The target surface considered here runs across helices, short stretches of strand and the loops beside them, and it mixes charged side chains with nonpolar ones. It belongs to a bacterial polymerase beta nucleotidyltransferase domain-containing protein, and the binder is a helical minibinder of 77 residues.

Target sequence: MLDLEPEHLEVIQRLLAVRLPAREVRAFGSRVRGRAKPTADLDLAVMGAEPIPDLVQAELRADFEESDLPFRVDLLAWQDAPAGLREIIAREGVAVQTDPAR

Starting binder sequence: QSEMERLAEFERKMQELAEEAKKNESAAKKSIKRAKELAEQYEPSPAYLLIWKIVIRAVQDIRTFFARKRARRRRQQ

Computed backbone of the complex, before any changes:
């Protein structure tokens, strides 16, 4: 289960929809494994083999930093993850944004 | 204790790679590749996730640094 306040999730989903409308995004790490502190980072993976355009990623990171979220949001591209991390994301990842046919 | 010291040295090494990466985009590509290669030496474990979180943050800091720089300087062209 995703250990995240609903109002924070709404902010995250809105920013992702603006910057990455065509990409599936999953949360992983401490917030999906449980026992996350309120200030624990949120780890997000953008699924798929396609890279994230660098400028889009920079703008999205700035959006998260300028938001009122009480934690950092770390975003990675699935293609950048090593096999071991990919397995964890595939097994434990919780969708935050689904495919573009939403 | 010594495991914590090894992690601190790894973080320091990643910071050095990130600084070298900011010299130019060619150096950035080399540093990213090297950081990933260093991290791949670790077995799957809780420490492995921490190592890769450090690497991923460094890689994205490097990429966003140059992307912002290009966007600001190339608007006139």
């Amino acid at each position: 289960m995703l250990d995240l306040e609903p109002e924070h999730l709404e902010v995250i989903q809105r920013l992702l929809a603006v910057r990455l409308p065509a990409r599936e995004v999953r949360a992983f790490g401490s917030r999906v494994r449980g026992r996350a502190k309120p200030t624990a980072d949120l780890d997000l993976a953008v699924m798929g083999a396609e890279p994230i355009p660098d400028l889009v990623q920079a703008e999205l990171r700035a959006d998260f930093e300028e938001s009122d979220l009480p934690f950092r949001v770390d975003l990675l591209a699935w293609q950048d993850a090593p096999a071991g991390l990919r397995e964890i994301i595939a097994r434990e990842g919780v969708a935050v944004q689904t495919d573009p046919a939403r | 204790q010594s495991e914590m010291e090894r992690l601190a040295e790894f973080e320091r090494k990643m910071q050095e790679l990130a600084e070298e990466a900011k010299k130019n985009e060619s150096a950035a590509k080399k540093s990213i590749k090297r950081a990933k290669e260093l991290a791949e030496q670790y077995e799957p474990s809780p420490a492995y996730l921490l190592i890769w979180k450090i690497v991923i943050r460094a890689v994205q800091d490097i990429r966003t640094f140059f992307a912002r720089k290009r966007a600001r300087r190339r608007r006139q062209q």

All structures and outcomes are computed rather than measured, each effect resting on how a predicted interface is rated.

The first mutant carries R to K at position 68, in the binder's third helix, and should bind the target much as the starting design does. The substitution keeps the positive charge. Neither sequence can be placed reliably on the target, so there are no contacts to compare, and R68 stays.

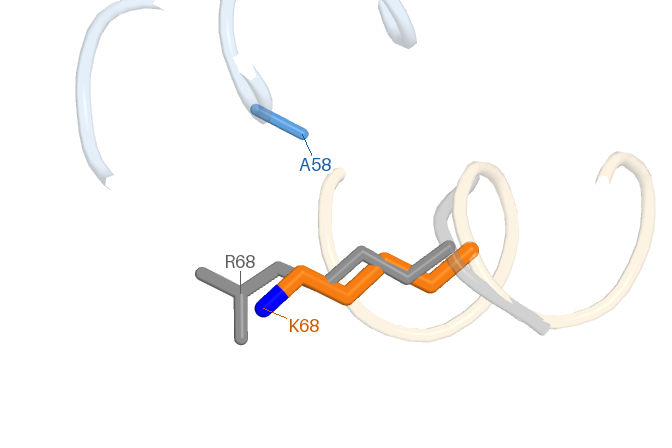
R to K at binder position 68, with the old side chain in gray, the new one in orange and target A58 in blue. Only one of the repeated predictions is pictured each time, with dashes for its possible hydrogen bonds; the description keeps to bonds found in a majority of the models.

There is reason to expect that Q to T at position 60, in the same helix, makes binding neither stronger nor weaker. With this shorter polar side chain the binder's placement remains uncertain, and the substitution is dropped.

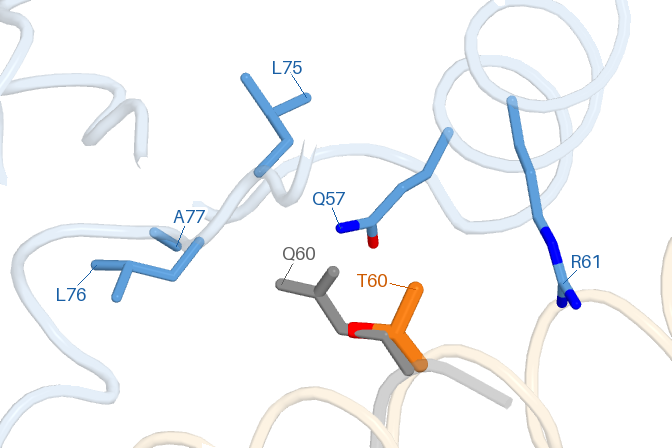
Q to T at binder position 60, with target Q57, R61 and L75.

If the binder takes on L to Y at position 49, early in the third helix, its engagement with the target will likely be unchanged. The larger, aromatic side chain brings no well-defined binding mode, and L49 is retained.

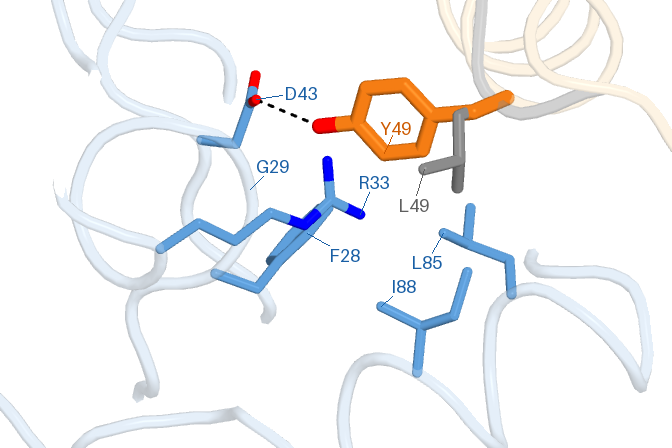
L to Y at binder position 49, with target F28, D43, L85 and I88.

Per the model, I to M at position 56 probably leaves recognition of the target as it was. Exchanging a branched nonpolar side chain for a flexible one in the third helix does not settle where the binder sits. The starting design stands.

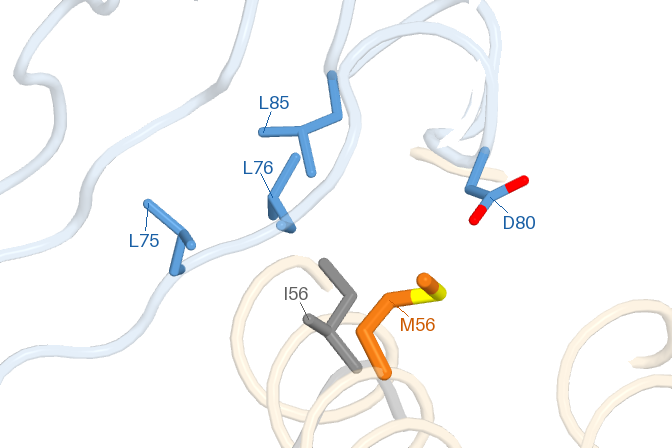
I to M at binder position 56, with target L75, L76, D80 and L85.

When W to F at position 52 is introduced into the third helix, predicted binding improves greatly. The binder now adopts a definite position, with F52 resting against target P82 and L85. A reasonable inference is that a phenyl ring fits this nonpolar patch where the bulkier indole does not. This mutant becomes the best design so far.

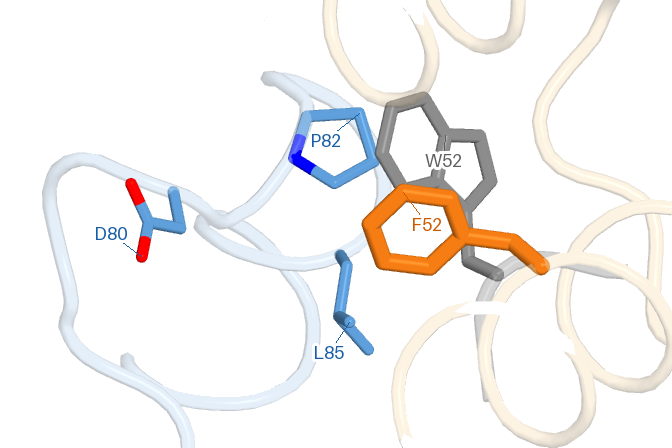
W to F at binder position 52, with target D80, P82 and L85.

All told, the mutant with K to F at neighboring position 53 is predicted to bind more weakly than the best design so far. Binder K53 forms a salt bridge with target D43, whereas phenylalanine lies against target F28 and L85. Binder K36 also loses its hydrogen bond to the backbone of target Q79. The new nonpolar contact apparently cannot repay these polar losses, so K53 stays.

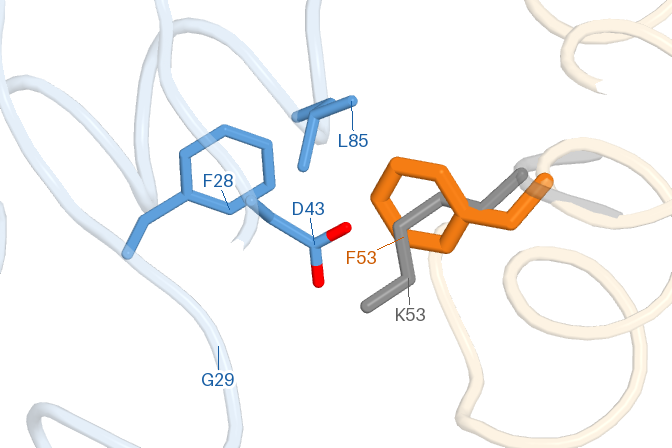
K to F at binder position 53, with target F28, D43 and L85.

The mutant with E to L at position 40, in the second helix, should bind far less avidly than the best design so far. Binder E40 lies against target P82 and hydrogen bonds to the backbone of target A83. A leucine side chain cannot make that bond and only grazes both residues, which suggests that this site needs a polar group. E40 is kept.

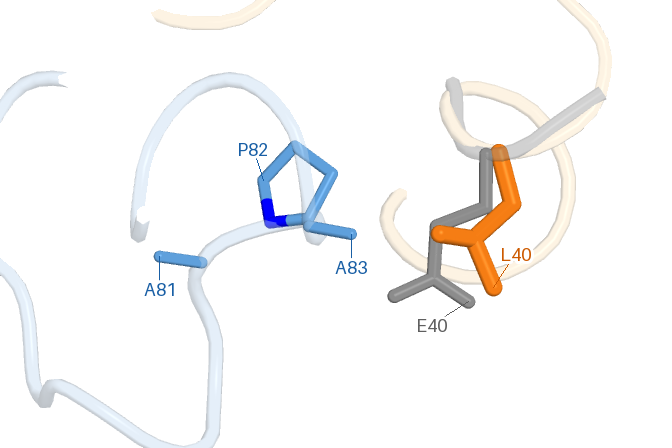
E to L at binder position 40, with target A81, P82 and A83.

There is reason to expect that A to K at position 71, late in the third helix, neither strengthens nor weakens binding. Alanine touches target L55, while lysine instead pairs with target E59. An exposed salt bridge may be worth no more than the small nonpolar contact it replaces, and A71 remains.

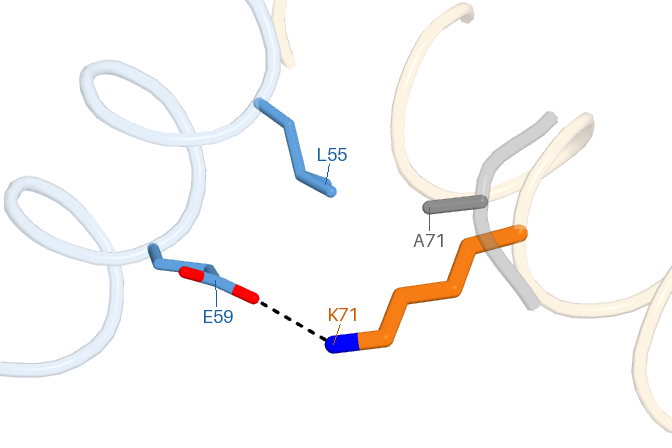
A to K at binder position 71, with target L55 and E59.

If the binder takes on P to M at position 44, in the loop between its second and third helices, engagement will likely be preserved. Both side chains sit against target G84. The longer methionine finds no further partner and is not carried forward.

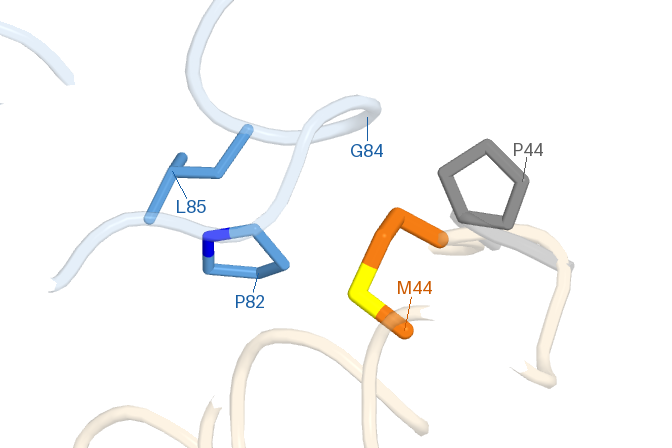
P to M at binder position 44, with target P82, G84 and L85.

Per the model, A to V at position 67, in the third helix, probably enhances recognition of the target. Alanine scarcely reaches target D54 and A58, but valine fits against both and against target L55. Elsewhere, binder Q60 meets target R61, binder R63 hydrogen bonds to target Q57, and binder R68 forms a salt bridge with target E59. Filling a small gap seems to seat the helix better along its length. V67 joins F52 in the best design so far.

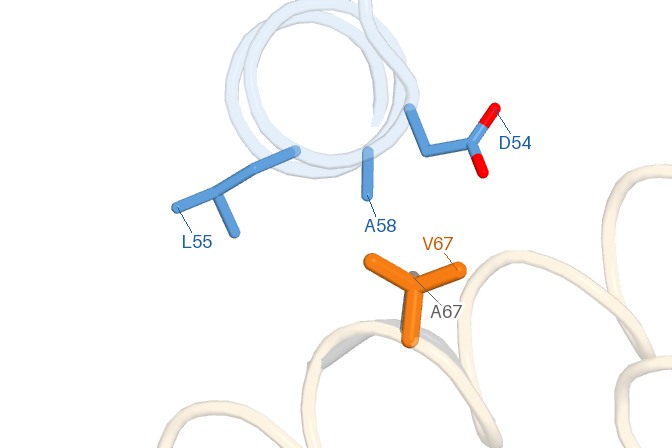
A to V at binder position 67, with target D54, L55 and A58.

When E to N at position 40 is introduced into this design, computed binding is essentially unchanged. Asparagine keeps both the contact with target P82 and the hydrogen bond to the backbone of target A83, while binder R68 gains contact with target A58 and a salt bridge to target E66. The hydrogen bond therefore appears to matter more at position 40 than the negative charge. E40 stays.

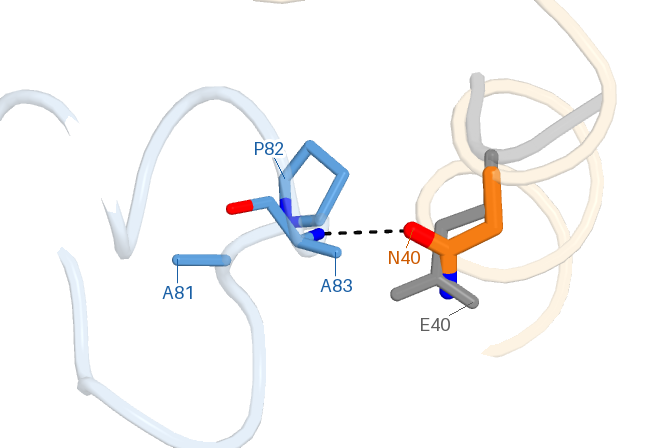
E to N at binder position 40, with target A81, P82 and A83.

The mutant with E to K at position 40 is predicted, all told, to bind much more weakly. Lysine makes no lasting contact with the target, and the interface shifts. Binder K36, R63 and R68 lose interactions with target A81, Q57 and E59, respectively, although binder L49 reaches target G84 and R68 pairs with target E66 instead. Like leucine, lysine has a side chain that cannot accept a hydrogen bond from the backbone, a plausible cause of both results. The substitution is discarded.

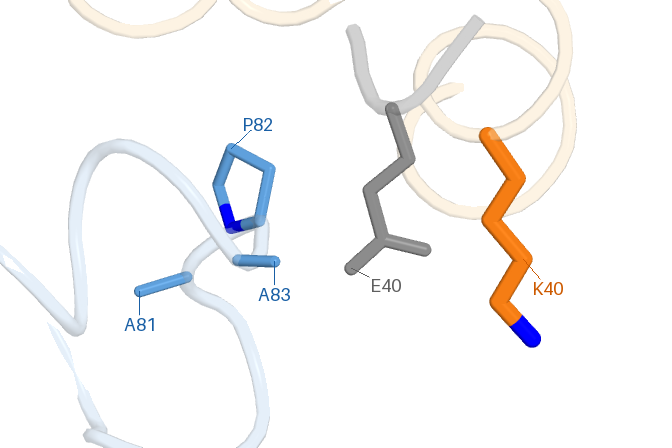
E to K at binder position 40, with target A81, P82 and A83.

The mutant with T to I at position 64, in the third helix, should bind about as well as the best design so far. Threonine touches target A58 and hydrogen bonds to target R61, whereas isoleucine gives up the bond and spreads over target Q57, A58 and R61. Binder R68 switches from target E59 to E65, and binder R70 pairs with target D54, but binder Q60 and V67 part from target R61 and A58, respectively. Gains and losses seem to cancel, and isoleucine is not adopted.

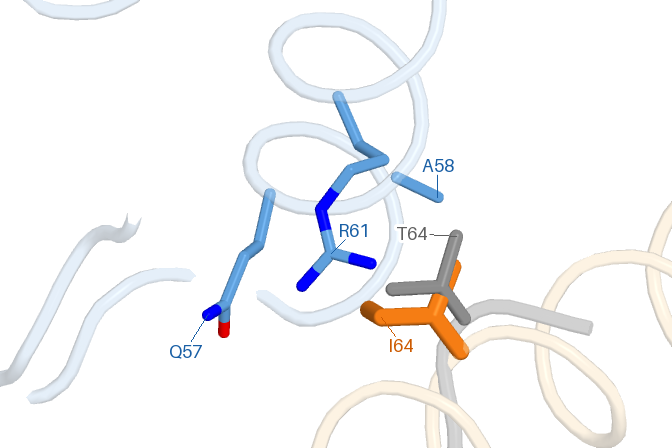
T to I at binder position 64, with target Q57, A58 and R61.

There is reason to expect that F to I at position 52 makes binding far weaker. Isoleucine still touches target P82 but no longer reaches target L85, and binder R63 loses its hydrogen bond to target Q57. Taken with the tryptophan result, this implies that nonpolar character is not enough, and that size and shape must also suit the patch. F52 is retained.

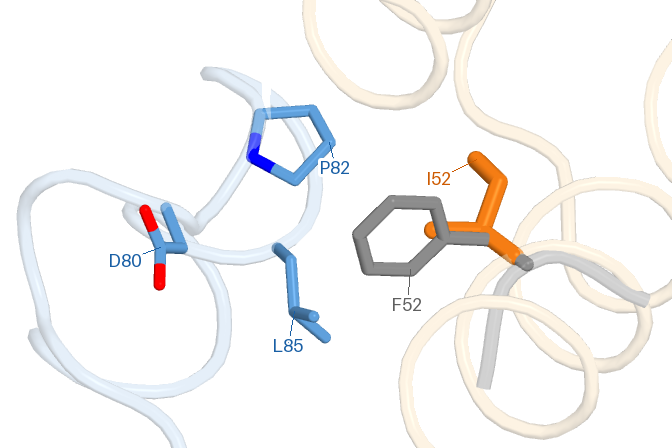
F to I at binder position 52, with target D80, P82 and L85.

If the binder takes on K to Y at position 36, in the second helix, its engagement will likely be severely impaired. Lysine runs along target Q79, D80, A81 and P82 and hydrogen bonds to the backbone of Q79. Tyrosine touches only target D80 and A81, and binder I32 loses contact with D80. The flexible lysine evidently follows this stretch better than a rigid ring, despite the like charge of nearby target R86. K36 stays.

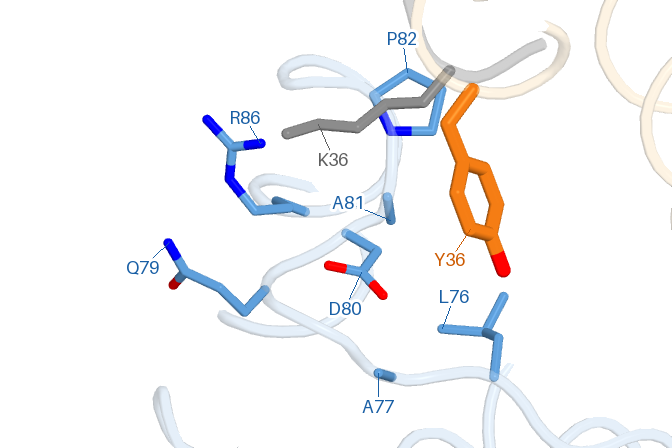
K to Y at binder position 36, with target Q79, D80, A81, P82 and R86.

Per the model, T to D at position 64 probably enhances recognition. Aspartate keeps the contact with target A58 and lies against target R61, replacing threonine's hydrogen bond with a salt bridge. Binder Q60 gains a hydrogen bond to the backbone of target L75, binder R68 moves from target A62 to A58, and binder V67 leaves A58. Since isoleucine also touches R61 without benefit, the complementary charge is the likely advantage. D64 is carried forward.

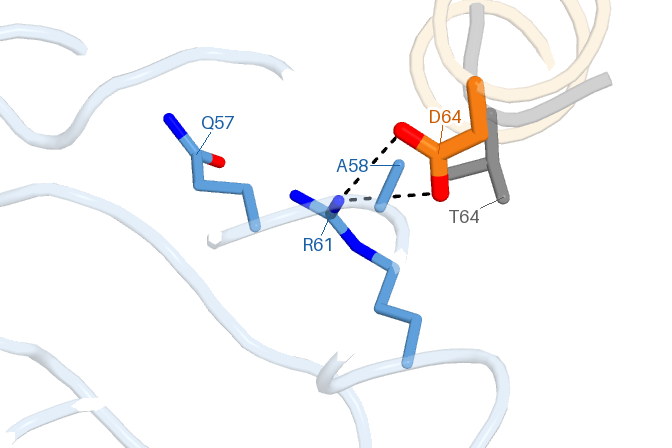
T to D at binder position 64, with target Q57, A58 and R61.

When K to R at position 53 is introduced into the best design so far, modelled binding is left essentially unchanged. Either side chain forms the salt bridge with target D43, so positive charge seems to count for more here than exact shape. K53 remains.

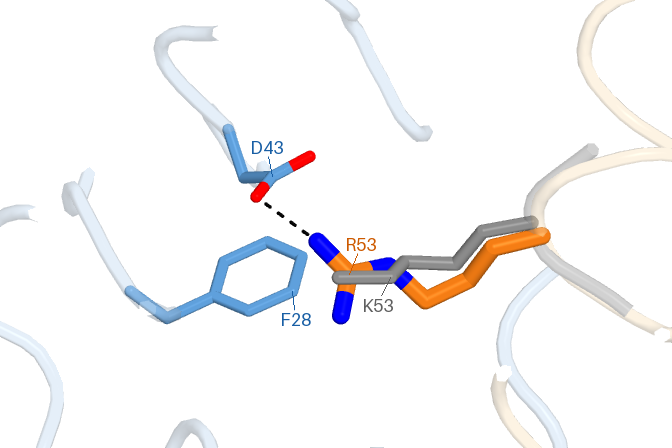
K to R at binder position 53, with target F28 and D43.

The best design overall combines W to F at position 52, A to V at position 67 and T to D at position 64. Its interface is modelled with confidence, and it is predicted to bind far better than the starting design.

Final binder sequence: QSEMERLAEFERKMQELAEEAKKNESAAKKSIKRAKELAEQYEPSPAYLLIFKIVIRAVQDIRDFFVRKRARRRRQQ

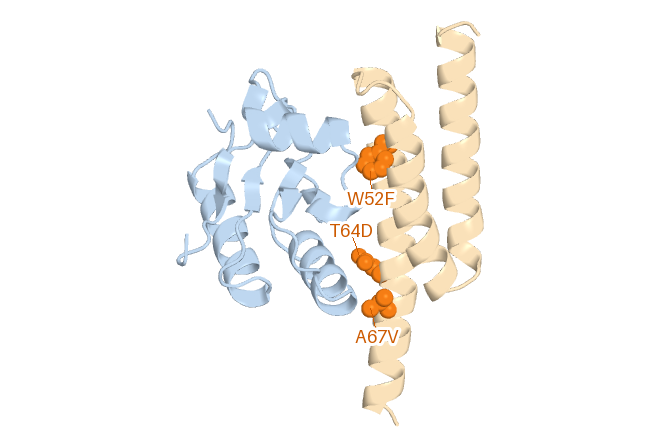
The final complex, with the target in pale blue, the binder in pale orange and the substituted side chains F52, D64 and V67 as orange spheres.

Around target P82 and L85, the predictions favor a close fit. Binder position 52 calls for phenylalanine, with tryptophan and isoleucine both faring far worse. The second helix supports it with lysine at position 36, lying along target Q79 to P82, and with a hydrogen bond acceptor at position 40, glutamate or asparagine, facing the backbone of target A83. Tyrosine at 36 and leucine or lysine at 40 are best avoided.

Along the rest of the third helix, the predictions favor matched charges and modest nonpolar bulk: lysine or arginine rather than phenylalanine at position 53 for target D43, aspartate at 64 for target R61, and valine at 67 against target D54 and L55. In the final model, binder R57 also pairs with target D41 and D74, binder K29 and R63 with target D54, and binder R68 with target E59. Larger side chains at the margins, such as methionine at binder position 44 or lysine at 71, bring no predicted gain.